# Designing a minibinder against HisH, edit by edit

The starting design was an 87-residue helical minibinder that laid its first two helices across a patch of strands and loops on HisH, a subunit of imidazole glycerol phosphate synthase from Bacillus cereus.

Target sequence: MIAIIDYGMGNIRSVEQALKYIGAEYIVTSNKKEILRSDGVILPGVGAFPKAMDVLEERDLVCVLKEVCDIGKPLLGICLGMQLLFERSEELKDCSGLGLLPGEIRKLKVSYKIPHMGWNELRKEREFPLWNGLVDGSFVYYVHSYYADCPDEIVCGVSDYGMQVPGFVAKGNVFGAQFHPEKSGEIGMQILKNFQGVVEAWKSSQLSI

Starting binder sequence: SRDERLREITKRFLYFFNAMAQNPRFTNVTKKQMEETQEAVVTILNKNIPFTEESIQTLLKEMRFMKEKYPDDKEIREIIREFEAAI

All the structures and binding effects here came from computation, not from measurement.

The interface centred on two aromatic target residues, Trp119 and Phe139. The binder's Gln38 and Val42 rested against the tryptophan, its Lys11, Tyr15 and Leu45 against the phenylalanine, and its Leu14 against both. Binder Asn18 and Asn46 hydrogen-bonded to the backbones of Trp119 and Phe139, respectively. Lys11 also formed a salt bridge with target Glu121, Tyr15 hydrogen-bonded to target Asn120, and binder Gln22 lay against target Met117.

## Step 1: Tyr15, Gln38 and Val42

The first step put isoleucine in place of Tyr15, leucine in place of Gln38 and phenylalanine in place of Val42. The tyrosine, on helix 1, had touched target Asn120 and Phe139, and the other two, on helix 2, had touched Trp119. With these edits in place, the target was predicted to be engaged far worse than by the starting design, which was retained.

The variant had no reliable bound arrangement to inspect. Isoleucine cannot supply tyrosine's side-chain hydrogen bond, and phenylalanine may have crowded Trp119, but no single edit could be blamed.

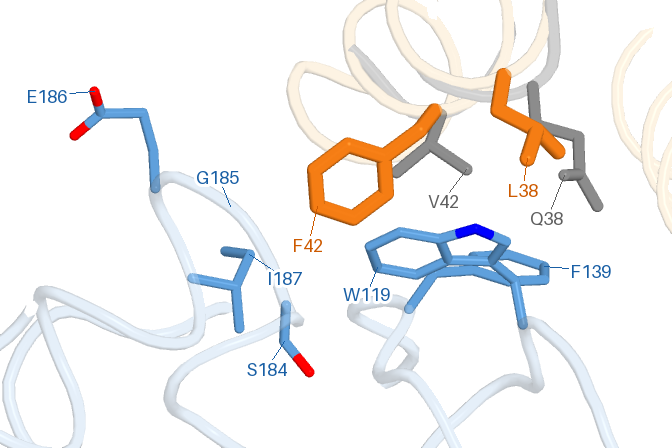
Phenylalanine in place of Val42 and leucine in place of Gln38 near target Trp119 and Phe139, with old side chains gray, new ones orange and target residues blue. Dashes in these pictures mark polar contacts in a single prediction; only those that persist from model to model count as bonds in the text.

## Step 2: Tyr15 and Asn46

Next came methionine in place of Tyr15 and tyrosine in place of Asn46. Tyr15 had contacted target Asn120 and Phe139, while Asn46, on helix 2, had bonded to the Phe139 backbone and touched Ile187. With the starting design as the baseline, the pair sharply lowered predicted affinity and was dropped.

Again the binder could not be placed with confidence. Both steps had removed Tyr15, which suggested that it mattered, although it was never changed alone.

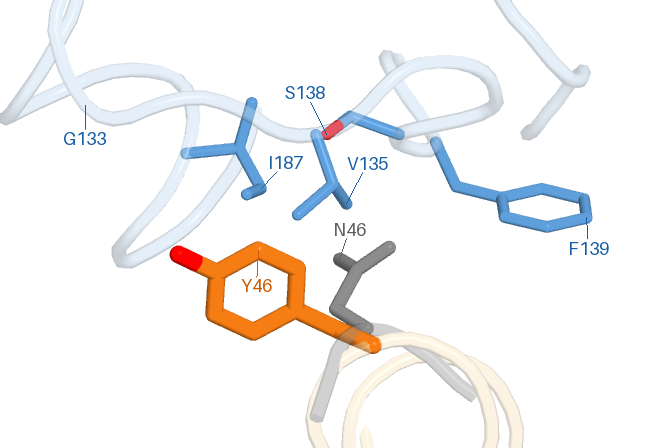
Tyrosine in place of Asn46, near target Ser138, Phe139 and Ile187.

## Step 3: Ile9, Phe65 and Ile87

This step put threonine in place of Ile9 on helix 1, tyrosine in place of Phe65 on helix 3 and valine in place of the terminal Ile87. None had steadily touched the target. According to the structural model, binding was essentially unaffected, and the starting design stayed.

The new residues also stayed off the interface. Binder Arg7 gained a salt bridge with target Glu121, perhaps offsetting the loss of Tyr15's bond to target Asn120 and Gln22's contact with target Met117.

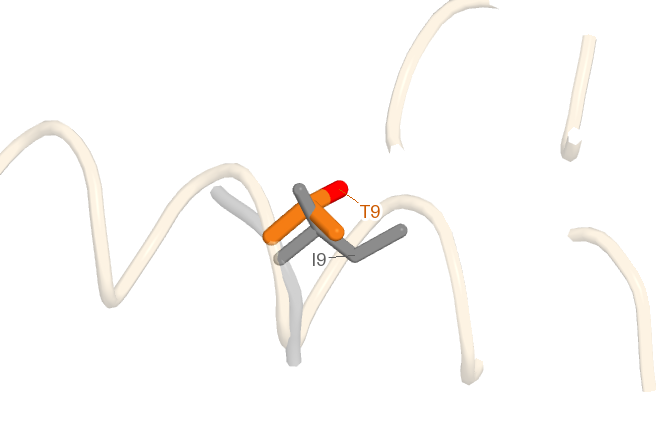
Threonine in place of Ile9, with no target residue close enough to draw.

## Step 4: Ile9 and Glu39

Valine went in place of Ile9, and methionine in place of Glu39 on helix 2. Neither old residue had a lasting target contact. With both edits in place, the modelled target was engaged slightly better than by the starting design, making this the best design so far.

Met39 now lay against target Trp119 and Gly185, while Val9 made no contact. A flexible, nonpolar side chain suits an indole surface, so methionine was the likelier contributor, though the edits were not separated.

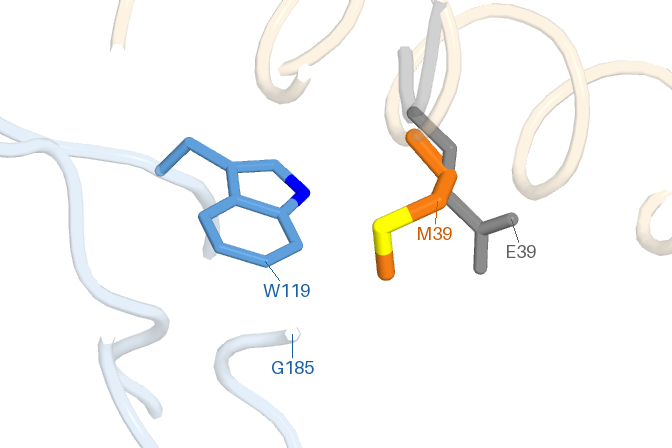
Methionine in place of Glu39, beside target Trp119 and Gly185.

## Step 5: Leu14

The only edit was isoleucine in place of Leu14, the helix 1 residue spanning target Trp119 and Phe139. Relative to the best design so far, predicted affinity stayed near baseline, and the edit was not kept.

Ile14 touched only Phe139. Elsewhere, binder Asn48 picked up target Val135, while packing against target Glu121 and Lys113 was lost. The position apparently tolerated either branched hydrophobic side chain.

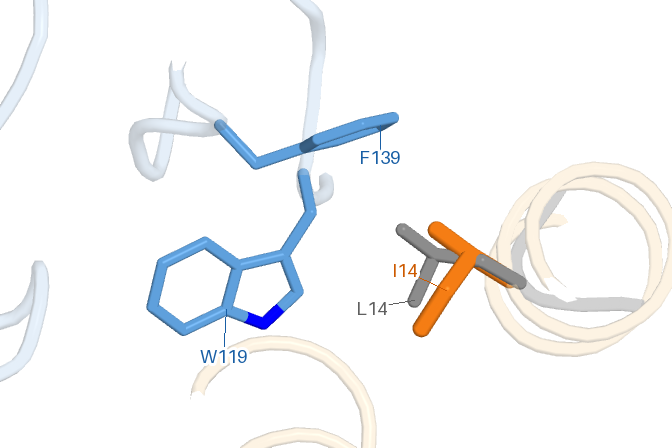
Isoleucine in place of Leu14, beside target Trp119 and Phe139.

## Step 6: Gln22 and Met39

Tyrosine went in place of Gln22, which had touched target Lys113 and Met117 from helix 1, and phenylalanine in place of Met39, which had touched target Trp119 and Gly185. In the structural model, binding was about unchanged, and neither edit was carried forward.

Tyr22 added contacts with target Ile114 and Pro115, including a hydrogen bond to the Pro115 backbone. Phe39, however, only grazed Gly185, and binder Asn18 lost its hold on target Gly118 and Trp119. Gains along the loop may have been cancelled by losses around the tryptophan.

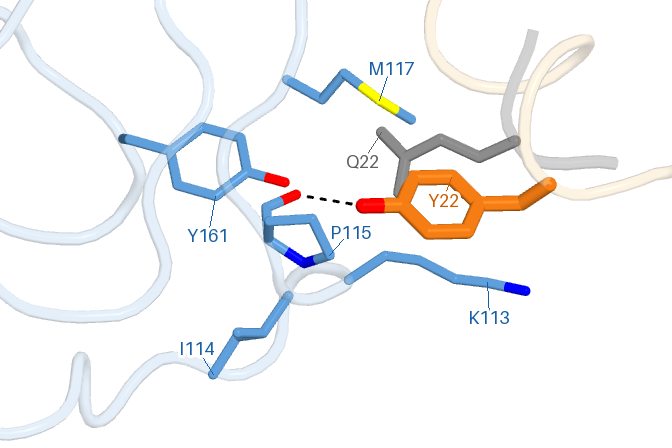
Tyrosine in place of Gln22, near target Lys113, Ile114, Pro115 and Met117.

## Step 7: Arg7

Histidine went in place of Arg7, a helix 1 residue that had brushed target Glu121, Gly137 and Phe139. With histidine there, the target was predicted to be engaged worse than by the best design so far, so arginine stayed.

His7 made no persistent contact, and binder Lys11 stopped packing against Glu121. Histidine is shorter and mostly uncharged, so it probably lacked the reach and positive charge that suited this acidic neighbour.

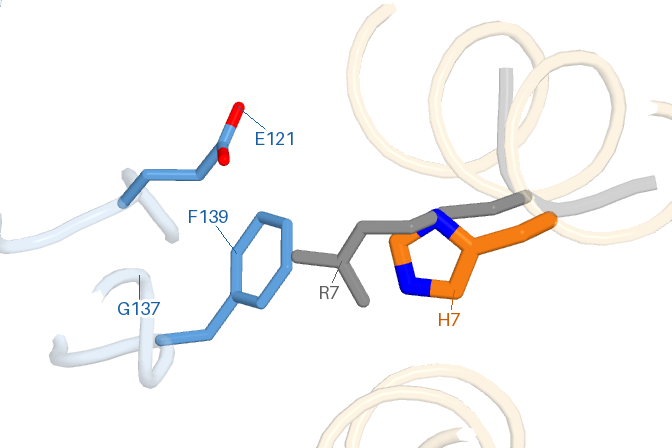
Histidine in place of Arg7, near target Glu121, Gly137 and Phe139.

## Step 8: Ile49

This step put glutamate in place of Ile49, a loop residue with no regular target contact. With the best design so far as the baseline, the edit raised computed affinity and was kept.

Glu49 stayed off the target too. Binder Asn48 settled against target Val135, but that had also happened in step 5 without a gain, so the contacts did not explain the result. Glutamate may simply have suited the loop better than a hydrophobic residue.

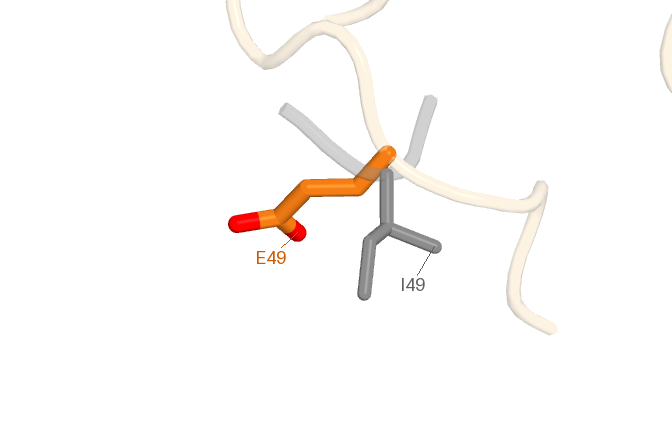
Glutamate in place of Ile49, with no target residue near enough to show.

## Step 9: Leu14, Asn48 and Glu68

Isoleucine in place of Leu14 returned, with alanine in place of Asn48 and serine in place of Glu68. Leu14 had touched target Trp119 and Phe139, the loop residue Asn48 had touched target Val135, and Glu68 on helix 3 had no steady partner. According to the structural model, the trio increased binding, and all three were kept.

Ile14 contacted Phe139, Ala48 only skimmed Val135, and Ser68 remained off the interface. Binder Asn46 gained contact with target Ser138. Since isoleucine alone had been neutral, the benefit plausibly came from the other edits or from the combination.

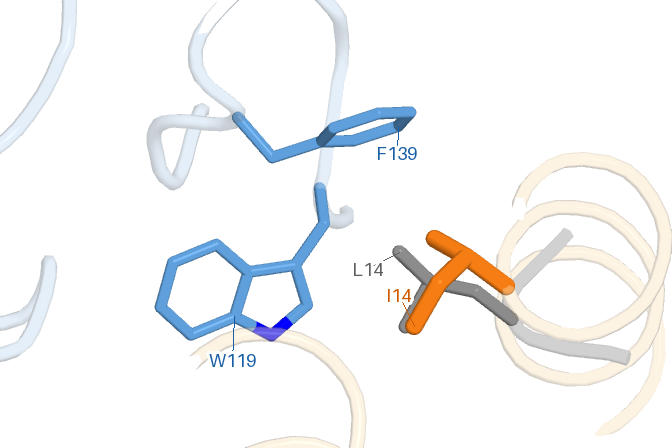
Isoleucine in place of Leu14, with target Trp119 and Phe139.

## Step 10: Leu6 and Ile80

Methionine went in place of Leu6 on helix 1, and leucine in place of Ile80 on helix 4, both outside the interface. With these in place, the modelled target was engaged about as well as by the best design so far, which was retained.

Neither new residue reached the target. Binder Tyr15 gained packing against target Asn120, while Gln22 let go of target Lys113. Such conservative swaps probably changed the fold little.

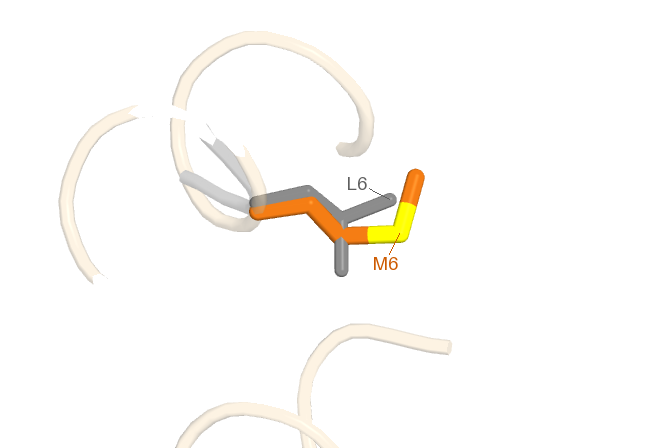
Methionine in place of Leu6, with no target residue within drawing range.

## Step 11: Lys11, Gln22 and Lys47

This step put tyrosine in place of both Lys11 and Gln22, and threonine in place of the loop residue Lys47. Lys11 had paired with target Glu121 and leaned on Phe139, Gln22 had hydrogen-bonded to target Lys113 and Met117, and Lys47 had grazed target Val135. Against the best design so far, predicted affinity fell steeply, and the edits were discarded.

No trustworthy complex emerged. Tyr22 had been tolerated in step 6, albeit in a different background, so losing the Lys11 salt bridge was the leading suspect, though an unproven one.

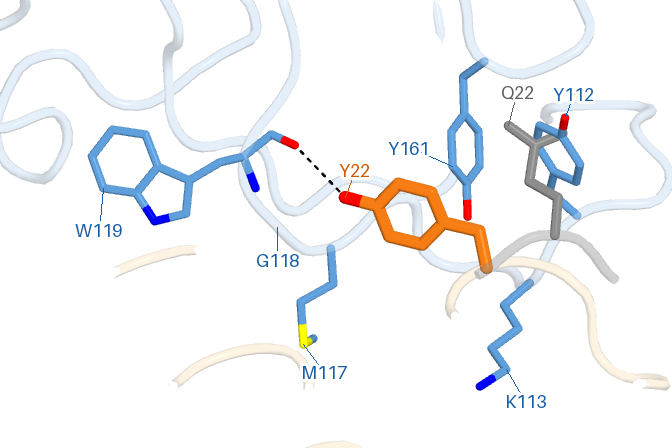
Tyrosine in place of Gln22 near target Lys113, Met117 and Trp119, with the old binder laid onto the new pose.

## Step 12: Thr37, Thr43 and Glu54

Helix 2 received isoleucine in place of Thr37 and arginine in place of Thr43, and helix 3 received lysine in place of Glu54. None had consistently contacted the target. The structural model showed binding largely unaffected, so the edits were left behind.

Only Arg43 reached the target, forming a salt bridge with its Glu186. Surface salt bridges often barely repay the cost of shedding water, which might explain the lack of gain.

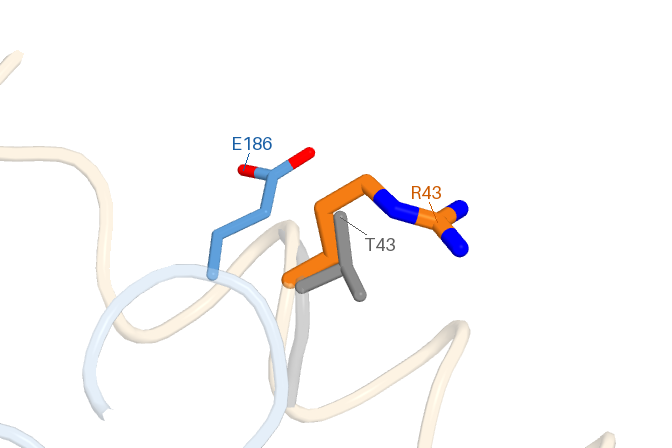
Arginine in place of Thr43, beside target Glu186.

## Step 13: Leu6 and Ser55

Methionine in place of Leu6 was tried again, now with aspartate in place of Ser55 on helix 3. Both positions lay off the interface. With this pair in place, predicted engagement roughly matched that of the best design so far, and neither was adopted.

Both new residues stayed clear of the target, which probably explained the flat result, although binder Tyr15 again gained packing against target Asn120.

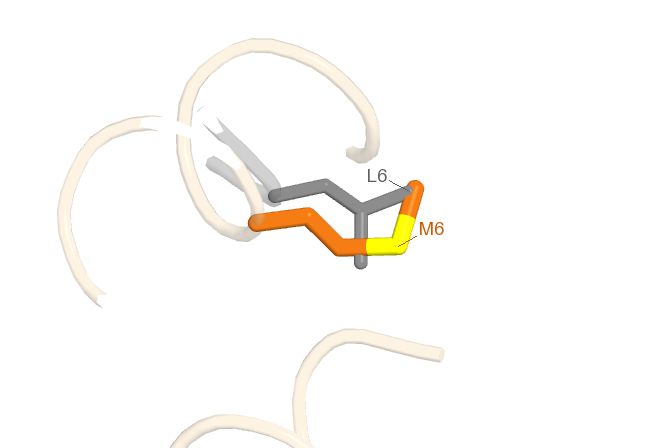
Methionine in place of Leu6, with no target residue close enough to appear.

## Step 14: Phe17 and Met20

Leucine went in place of both Phe17 and Met20, helix 1 residues without steady target contacts. Compared with the best design so far, the pair raised predicted affinity and was kept.

Neither leucine touched the target, and binder Gln22 lost its contacts with target Lys113, so the interface offered no explanation. Leucine favors helices, and the pair may have steadied helix 1 or improved its packing within the binder.

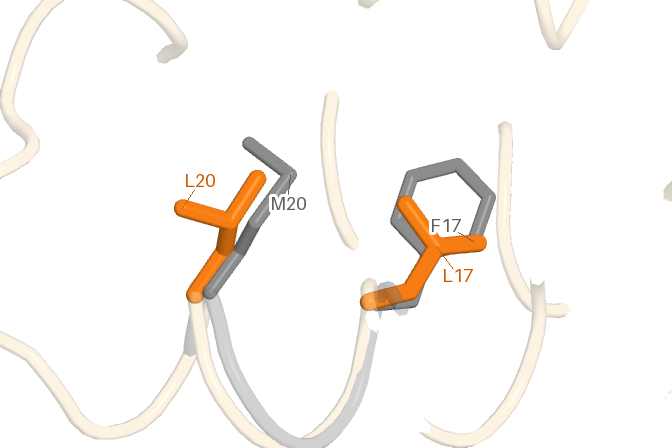
Leucine in place of Phe17 and Met20, with no target residue near enough to draw.

## The resulting design and what the target wants

The step 14 design was the best overall, with far better predicted binding than the start and a confidently modelled interface. It carried Val9, Ile14, Leu17, Leu20, Met39, Ala48, Glu49 and Ser68.

Final binder sequence: SRDERLREVTKRFIYFLNALAQNPRFTNVTKKQMEETQMAVVTILNKAEPFTEESIQTLLKEMRFMKSKYPDDKEIREIIREFEAAI

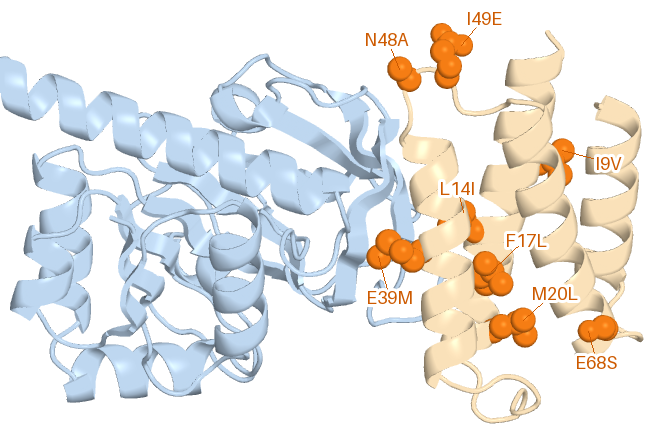
The whole final complex, with the target pale blue, the binder pale orange and side chains that differ from the start as orange spheres.

The predictions favored aliphatic side chains over the target's two aromatic rings. In the final model, binder Ile14 and Val42 touched both Trp119 and Phe139, Met39 joined Gln38 on the tryptophan, and Leu45 met the phenylalanine.

Around that core, they favored keeping the hydrogen bonds: Tyr15 to target Asn120, and Asn18, Gln22 and Asn46 to the target backbone at Met117, Trp119 or Phe139. Long, positive side chains suited the region near target Glu121, where Lys11 made the salt bridge and Arg7 reached the backbone of target Gly137. Edits off the interface also helped, namely glutamate at binder position 49 and the leucine pair at 17 and 20.

The predictions argued against histidine at position 7 and, most strongly, against combinations that removed Tyr15 or Lys11 while adding aromatic bulk at positions 11, 42 or 46. Variants with extra contacts at the rim, to target Pro115 or Glu186, brought no net predicted gain.